# Reading an antibody interface with RusA

The target is RusA, a crossover junction endodeoxyribonuclease from Lactococcus phage r1t. Its site is a short basic helix flanked by loops, with three tryptophans and neighbouring strands.

Target sequence: MKFEFEFELDKMPTTQQQKGIKKVKGKLQFYDRRGTNNYSLKAQLMKNKPKECFEKNVPLKLSVTFFYAIKQKKRWWQWKTSRPDLDNLMKNLQDYMTKLRYYSDDSQIVWLEAKKVNDEKNRIEIEITEV

Starting antibody Fv: VH: QVQLVQSGAEVKKPGSSVKVSCKASGGTFSKLALHWVRQAPGQGLEWMGEIDPKYGTIDYNQRFKGRVTITADESTSTAYMELSSLRSEDTAVYYCARFYPTRFASYIDIWGQGTLVTVSS VL: DIVMTQTPLSLSVTPGQPASISCRSSQSLLPSYGRKFLHWYLQKPGQSPQLLIYEVSNRFSGVPDRFSGSGSGTDFTLKISRVEAEDVGVYYCMQNLGDVFTFGQGTKLEIK

Computed backbone of the complex, before any changes:
């Protein structure tokens, strides 16, 4: 079984945790601002979710390409060698995909591929296959 | 189909400046990526810089550090390359060319006819 | 800057015979994203350069099938299976991977 899809974003997700402070019943409380910056990512993942979840304990390959818009055409479709870091992007993406039940558990992913590329538009390509 | 027509040949003295024009037709000027390449007599090709008119983005070969200015005028569909503090080794044919970027391939495919600039005392 | 080195710099060929031009880059032009940043141009006498081969091996529109390109990593070859009189001129390899696009020195092809 194989799912593959892509979607555009107005703004690419952030990987830097931004902590806000608010007051609840007279106590300072920290909260994670990263969710606010990733709202359109969550919406696109909900929209593209397959009808069926992969079965438990099935080995999966996850392949992801992050495309970052750049205003210099000679750079399009070349490696992006600047921040954010690819491993942090993958952690954030996988957290959303697990919460949205693309698969039962991250441990099912036995083969992970990730790429970071300059492009005309902000977009993400995702492929999930049974190994 | 895009065509690039450049300004005519020029004779310049050392220390002066030259401004070469490149008029585009047959396409949407703001969607073009225009590059400048020169060729000294009997020599190879040397990339000078580029402009993406839609974004106003410009990049220069650092070899020409501070002597090259590339601009564009969307109202006339014309790009310009100005080279200042001219020396005899700047004698060359100056080309403008289109960079064609696609998901599957990116290359320079259309060249202007070239503009000979001669720098002599 | 990525240095592009062509050999030979001059080539004299009997009509109907094959020709081969080598181009070597100072770093790989074939990143794993499936893009190939090596192209071949021909500049005929008195003319602007024209694109022959893009991304190592793809003939540009209108280029005869006697032209072919091959290579990998840092070593690339342009071949003409049967040279014709119209093939005279200077052949350049060019890379567009780096911040600065660079060309080989050129190979002048003549008919003997």
């Amino acid at each position: 079984m194989k799912f593959e899809f892509e979607f555009e974003l107005d703004k690419m997700p952030t990987t830097q945790q931004q902590k806000g402070i608010k007051k609840v019943k007279g106590k300072l409380q920290f909260y994670d601002r990263r969710g606010t910056n990733n709202y359109s990512l969550k919406a696109q993942l909900m929209k593209n979710k397959p009808k069926e979840c992969f079965e438990k304990n099935v080995p999966l390959k996850l392949s992801v390409t992050f495309f970052y818009a750049i205003k210099q055409k000679k750079r399009w479709w070349q490696w992006k060698t600047s921040r954010p870091d690819l491993d942090n992007l993958m952690k954030n993406l996988q957290d959303y995909m697990t919460k949205l039940r693309y698969y039962s558990d991250d441990s099912q992913i036995v083969w992970l591929e990730a790429k970071k590329v300059n492009d005309e538009k902000n977009r993400i390509e995702i492929e999930i296959t049974e190994v | 189909q895009v065509q690039l027509v450049q300004s005519g040949a020029e004779v310049k003295k050392p220390g002066s400046s030259v401004k070469v024009s490149c008029k585009a037709s047959g396409g949407t000027f703001s969607k073009l990526a225009l590059h400048w390449v020169r060729q000294a007599p009997g020599q190879g090709l040397e990339w000078m810089g580029e402009i993406d008119p839609k974004y106003g983005t410009i990049d220069y070969n650092q070899r020409f550090k501070g002597r090259v200015t590339i601009t564009a005028d969307e109202s006339t569909s014309t790009a310009y390359m100005e080279l200042s503090s001219l020396r005899s080794e700047d004698t060359a044919v100056y080309y403008c060319a289109r960079f064609y970027p696609t998901r599957f391939a990116s290359y320079i495919d259309i060249w202007g006819q070239g503009t000979l600039v001669t720098v002599s005392s | 800057d990525i240095v592009m080195t062509q050999t030979p710099l001059s080539l004299s060929v009997t009509p109907g015979q094959p020709a081969s031009i080598s181009c070597r880059s100072s770093q790989s032009l074939l990143p794993s994203y499936g893009r190939k940043f090596l192209h071949w141009y021909l500049q005929k006498p008195g003319q602007s350069p024209q694109l022959l081969i893009y991304e190592v091996s793809n003939r540009f529109s209108g280029v005869p099938d006697r032209f072919s390109g091959s290579g990998s990593g840092t070593d690339f070859t342009l071949k003409i299976s049967r040279v014709e009189a119209e093939d005279v001129g200077v052949y350049y390899c060019m890379q567009n991977l780096g911040d600065v696009f660079t060309f080989g020195q050129g190979t002048k092809l003549e008919i003997k």

Antibody residues are marked VH or VL and numbered sequentially along each chain; unmarked residues, such as the central stretch from K71 to W79, are the target's. All structures and outcomes are computed, and none has been checked by experiment.

## 1. VH P101N and VL S32P

VH P101 rests against K73 and W76, while VL S32 grazes W79. What happens with asparagine and proline, respectively?

The variant ranks worse. VH N101 hydrogen-bonds to the K73 backbone and VL P32 meets Q78 and W79, but other hydrogen bonds to Q72 and K73 disappear, perhaps outweighing those gains.

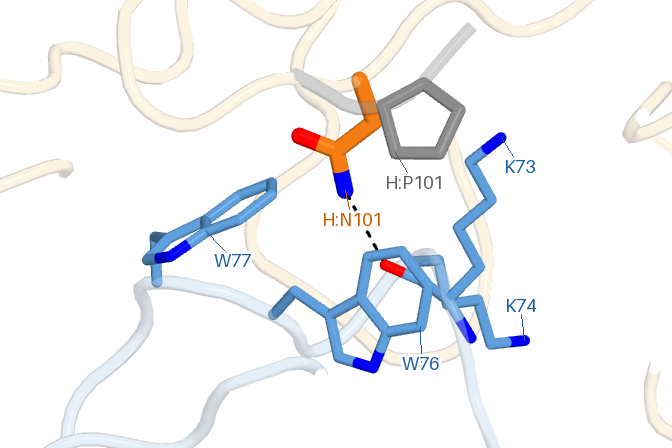
VH P101N, with the old side chain gray, the new one orange, and target K73, K74, W76 and W77 blue. Dashes in these pictures mark polar contacts in a single prediction; some don't hold up in repeat predictions, and the text doesn't count them.

## 2. VH F99Y and VL D99N

VH F99 lies against K74; VL D99 bonds to K74 through its backbone and forms a salt bridge with R75. Do an added hydroxyl and a neutralized acid matter?

The ranking hardly moves. VH Y99 also reaches K73, and VL N99 hydrogen-bonds to K74 and R75, plausibly compensating for the salt bridge.

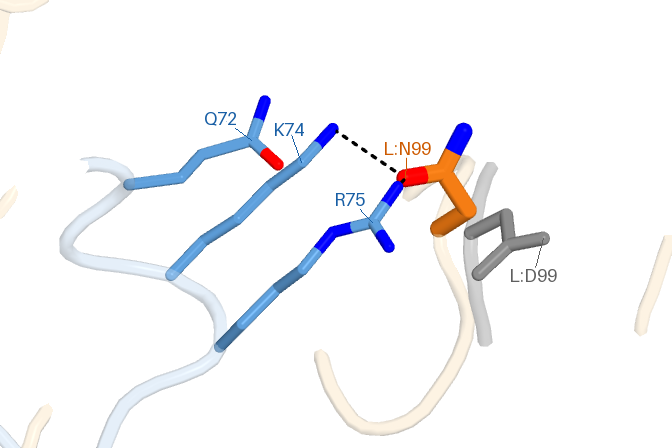
VL D99N beside Q72, K74 and R75.

## 3. VH T57D, VH S106I, VL P31N and VL Y33M

VH T57 bonds to the K71 backbone, VH S106 grazes W77, VL P31 meets W79, and VL Y33 covers F67, W77, W79 and V117. How does replacing all four fare?

It ranks far worse, with no reliable pose. Disturbing two regions at once may be responsible, but no single change can be blamed.

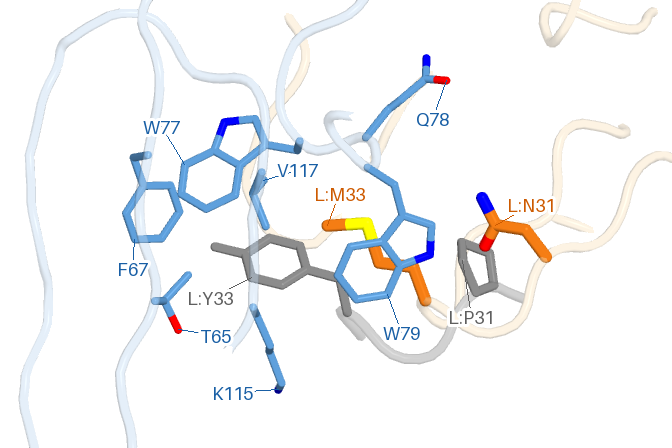
VL Y33M and VL P31N near F67, W77, W79 and V117.

## 4. VH A33Y, VH E50D, VH D59S and VH S106K

VH A33 touches K73, VH E50 and VH D59 pair with K74, and VH S106 borders W77. What follows from altering size and charge here?

The changes are expected to hurt, and the pose is uncertain. Removing an acid and adding a lysine probably suit this basic helix poorly.

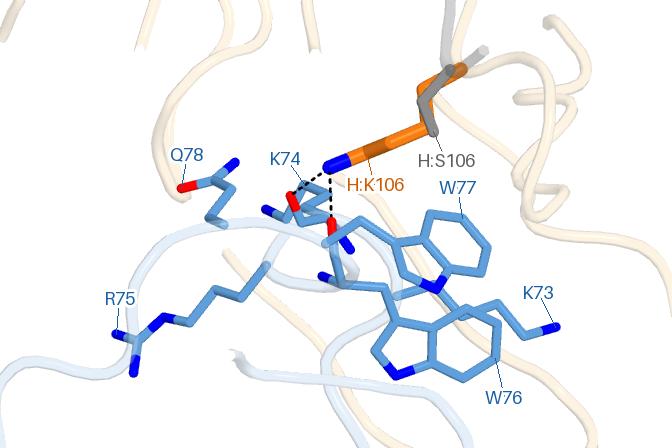
VH S106K with the target stretch from K73 to Q78.

## 5. VH L32D, VH S106L, VL Y33I and VL L97Q

VL Y33 covers the hydrophobic patch around F67; the other three only brush K73, W77 and Q78, respectively. Does this combination shift the ranking?

It stays about level. VL I33 retains F67, W77 and V117, and VH L106 settles against W77, suggesting that the patch accepts aliphatic side chains too.

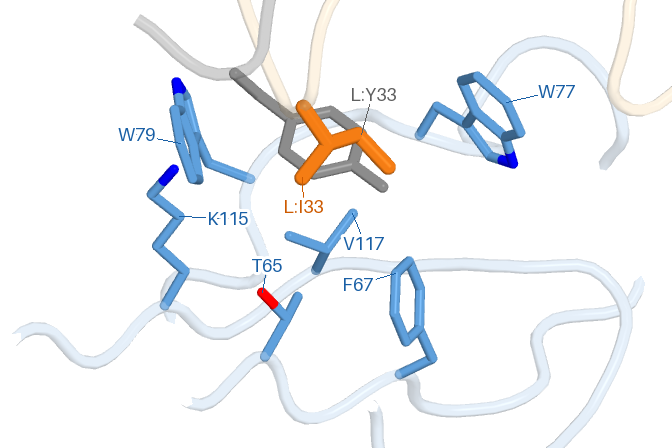
VL Y33I near F67, W77, W79 and V117.

## 6. VH Y55D, VH D59N, VH R103K and VL L97Q

VH Y55 touches K71, K73 and W76, VH D59 pairs with K74, VH R103 meets W77 and E125, and VL L97 skims Q78. What is the net effect?

Little changes in rank. VH D55 keeps only K71 and VH N59 loses its salt bridge, but VH K103 preserves the arginine's contacts. A new bridge from VH D52 to K73 may offset the losses.

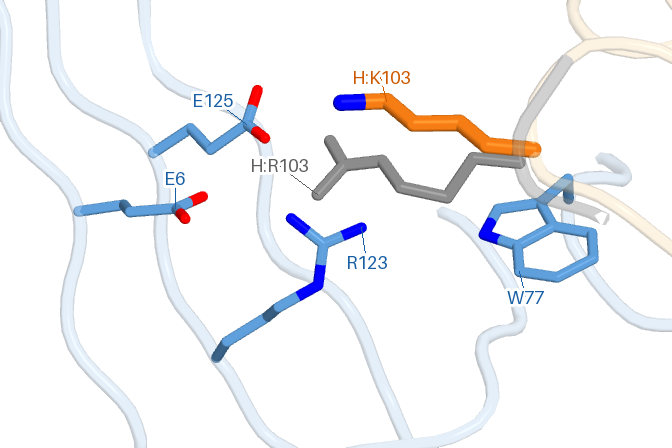
VH R103K among E6, W77, R123 and E125.

## 7. VH R103M, VL P31I, VL Y33N and VL F101E

VH R103 pairs with E125, VL P31 and VL Y33 share W79, and VL F101 flanks K74. How does the site respond to redistributed polarity?

The variant is predicted to weaken binding greatly and yields no dependable pose. Making two aromatic residues polar may cost important packing, though neither change is isolated.

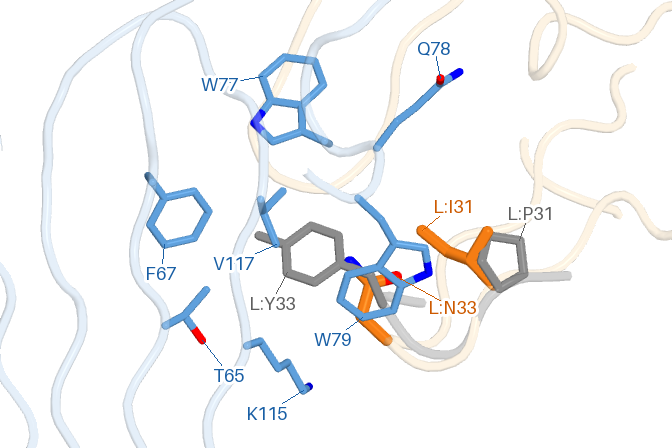
VL Y33N and VL P31I near F67, W77, W79 and V117.

## 8. VH P101N

What if the proline against K73 and W76 changes by itself?

This ranks worse. Asparagine bonds to the K73 backbone and meets W77, but other VH contacts with K71, Q72 and K73 are lost. In this background, proline's rigidity may help seat the loops.

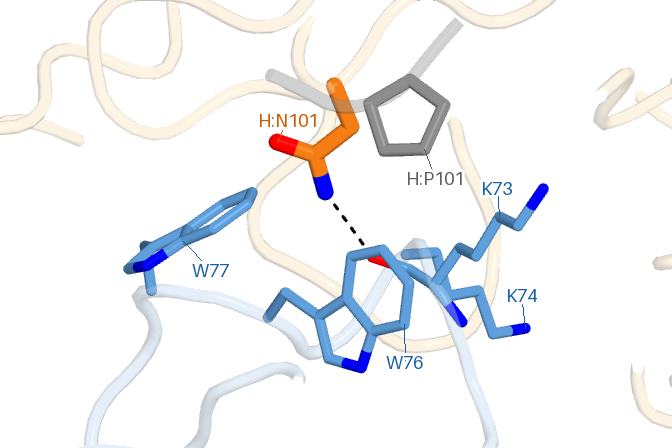
VH P101N beside K73, K74, W76 and W77.

## 9. VL Y33F

Does the tyrosine over F67, W77, W79 and V117 need its hydroxyl?

Apparently not, since the variant ranks about the same. Phenylalanine keeps all but F67, consistent with a mainly hydrophobic role.

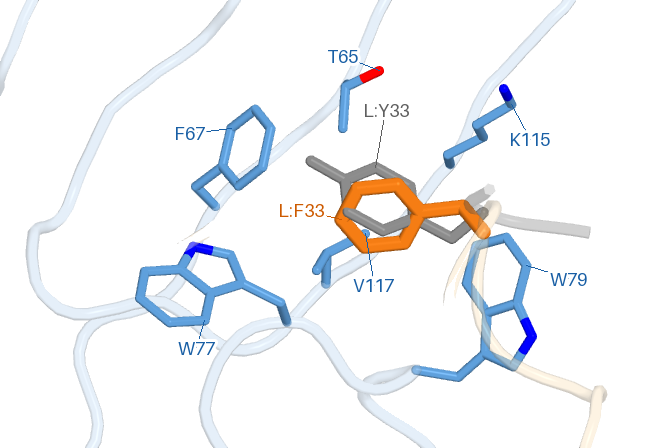
VL Y33F near F67, W77, W79 and V117.

## 10. VH T102N and VL N96S

VH T102 brushes W77, and VL N96 makes a backbone hydrogen bond to Q78. What do other small polar residues do?

They leave the ranking essentially unchanged. VH N102 stays peripheral and the Q78 bond disappears, perhaps balanced by VL Y33 reaching Q78.

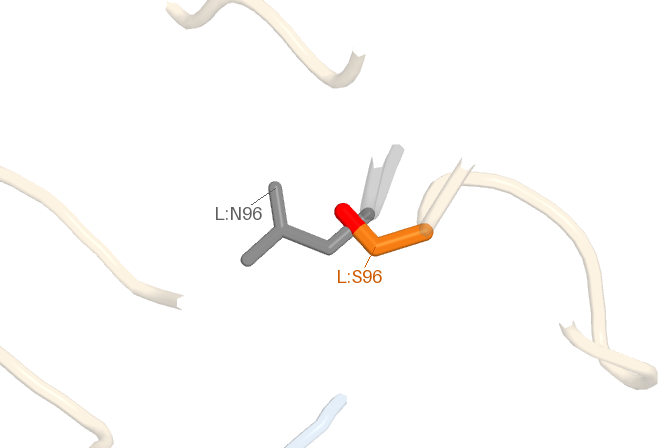
VL N96S, with no target residue close enough to draw.

## 11. VH F104E, VL P31T, VL S32P and VL Y33F

VH F104 has no stable target contact. VL P31 rests on W79, VL S32 grazes it, and VL Y33 covers the hydrophobic patch. What comes of changing them together?

The variant ranks better and replaces the start as the best design so far. VL P32 nestles among W77, Q78, W79 and V117, with a backbone hydrogen bond to K115. VL F33 stays on the patch, VL T31 makes only slight contact, and VH E104 remains unengaged. The VL L30 backbone also bonds to W79, suggesting a better-seated CDR-L1 loop.

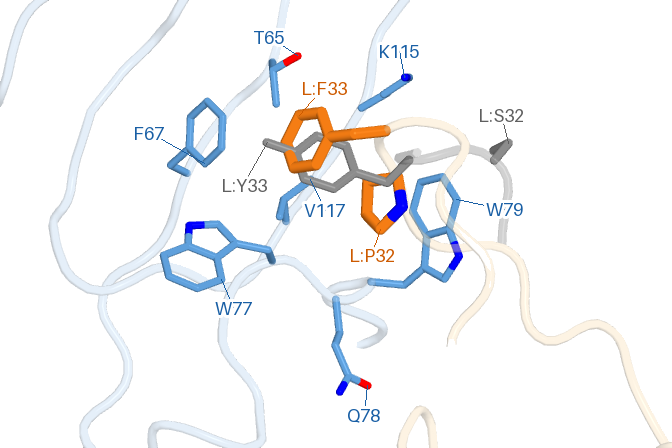
VL Y33F and VL S32P near F67, W77, W79, K115 and V117.

## 12. VH A33E

VH A33 sits against K73. How does an acid fare beside that lysine?

It is expected to hurt relative to variant 11. Glutamate scarcely reaches K73 or K74, and neighbouring hydrogen bonds to K73 vanish. The space probably suits something smaller.

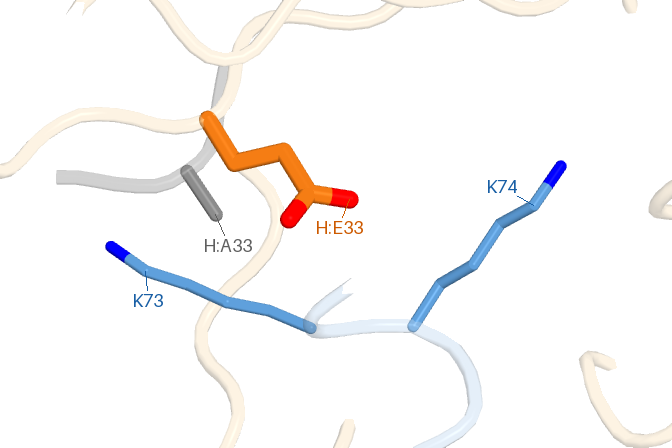
VH A33E beside K73 and K74.

## 13. VL P32S

VL P32 contacts W77, Q78, W79, K115 and V117. What happens if serine returns?

The reversal is predicted to weaken binding. Serine merely skims W79. This single change supports a contribution from proline in variant 11, probably through packing and loop shape.

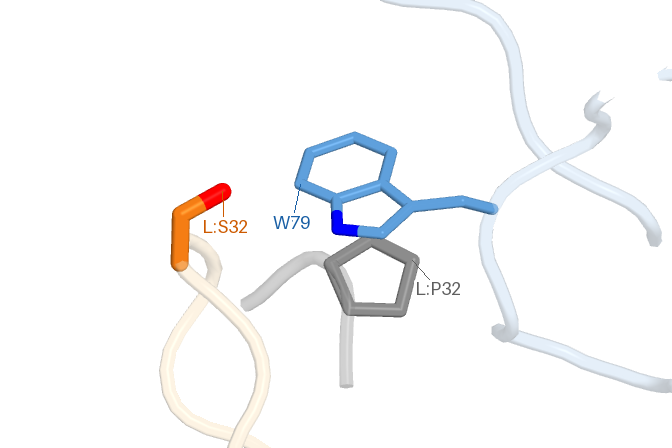
VL P32S near W79, with the old binder overlaid on the new pose.

## 14. VH T102V, VH R103W, VL P32E and VL F33Y

All four original residues meet W77, VH T102 only lightly. How does the tryptophan take to new neighbours?

The variant ranks far worse, without a trustworthy pose. Replacing VL P32 with a charge at a hydrophobic patch is a plausible cause, though bulky VH W103 could contribute.

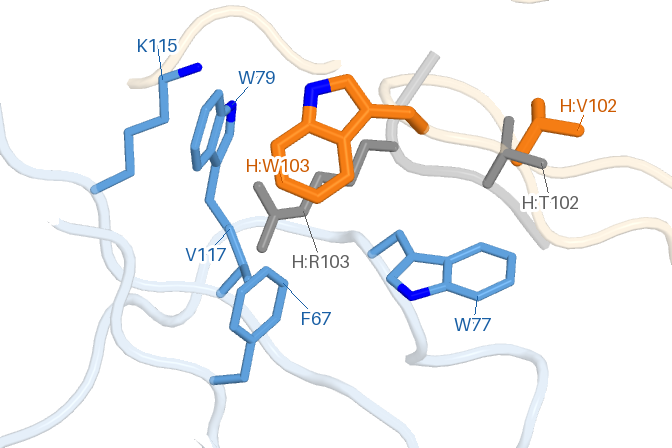
VH R103W and VH T102V with F67, W77 and W79, the old binder overlaid on the new pose.

## 15. VL F37L

VL F37 leans on Q78. What does a smaller side chain do?

It is expected to help, making this the best design so far. Leucine hardly reaches Q78 and no new contact appears, so the contacts do not explain the gain.

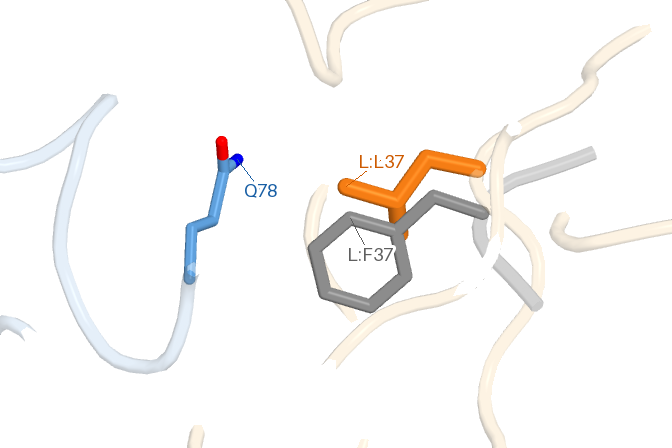
VL F37L beside Q78.

## 16. VH T102L

VH T102 only grazes W77. Does a more hydrophobic residue make a difference?

The variant roughly ties with variant 15. Leucine also just grazes W77, suggesting a peripheral position.

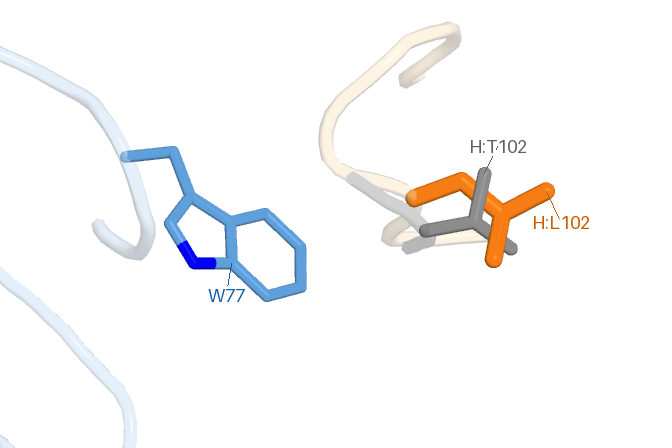
VH T102L beside W77.

## 17. VH P101N and VL F101W

VH P101 now rests on K73, and VL F101 on K74. What happens when asparagine arrives with a larger ring?

The pair ranks slightly better and is carried forward. VH N101 bonds to the K73 backbone and meets W77, while VL W101 stays against K74. Since asparagine ranks worse in variant 8, the tryptophan or the altered background may make the difference.

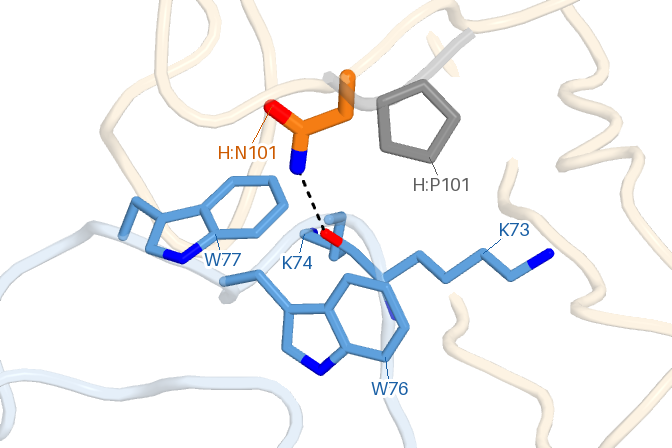
VH P101N beside K73, K74, W76 and W77.

## 18. VL T31I

VL T31 lightly touches W77 and W79. What does isoleucine bring?

The ranking holds steady, and threonine stays. Isoleucine meets Q78 and VH gains contacts with E120, but losses at K73 may cancel the benefit.

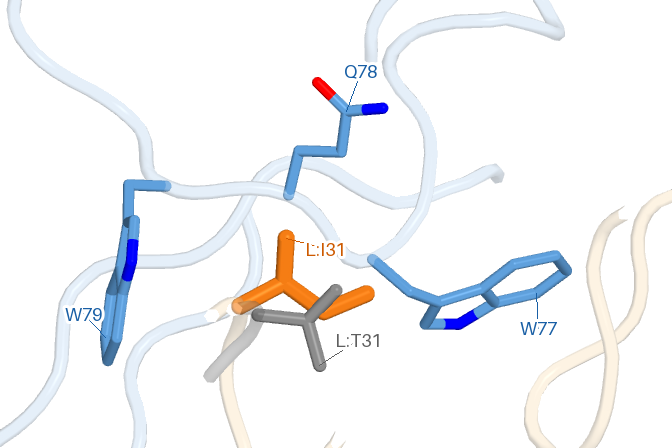
VL T31I near W77, Q78 and W79.

## What the target wants

The best design overall is variant 17, carrying VH P101N, VH F104E, VL P31T, VL S32P, VL Y33F, VL F37L and VL F101W. It ranks far better than the start, with a moderately confident predicted interface.

Final sequence: VH: QVQLVQSGAEVKKPGSSVKVSCKASGGTFSKLALHWVRQAPGQGLEWMGEIDPKYGTIDYNQRFKGRVTITADESTSTAYMELSSLRSEDTAVYYCARFYNTREASYIDIWGQGTLVTVSS VL: DIVMTQTPLSLSVTPGQPASISCRSSQSLLTPFGRKLLHWYLQKPGQSPQLLIYEVSNRFSGVPDRFSGSGSGTDFTLKISRVEAEDVGVYYCMQNLGDVWTFGQGTKLEIK

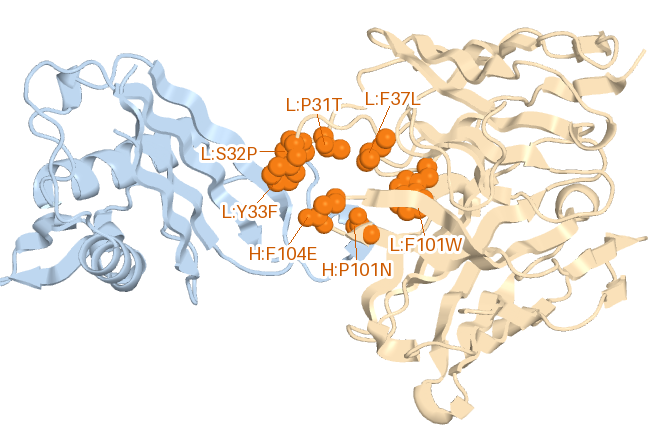
The final complex, with the target pale blue, the binder pale orange, and side chains that differ from the start as orange spheres.

Around the basic helix, the predictions favor a combination of acids and rings. VH D59 and VL D99 supply salt bridges, while VH E50, VH F99 and VL W101 surround K74, although some acids can become amides with little effect. K73 sits against small VH A33 and takes hydrogen bonds from VH K31, VH D52 and VH N101, whose value depends on context. Nearby, VH R103 pairs with E125, as lysine also can.

Around W77, W79 and V117, the predictions favor proline at VL 32 and a hydrophobic side chain at VL 33. Beside Q78, they prefer leucine to phenylalanine at VL 37.

They disfavor glutamate at VH 33 and a return to serine at VL 32. Less certainly, because those changes come in groups, they also argue against putting polar or charged side chains in place of the packing residues at VL 32, VL 33 and VL 101.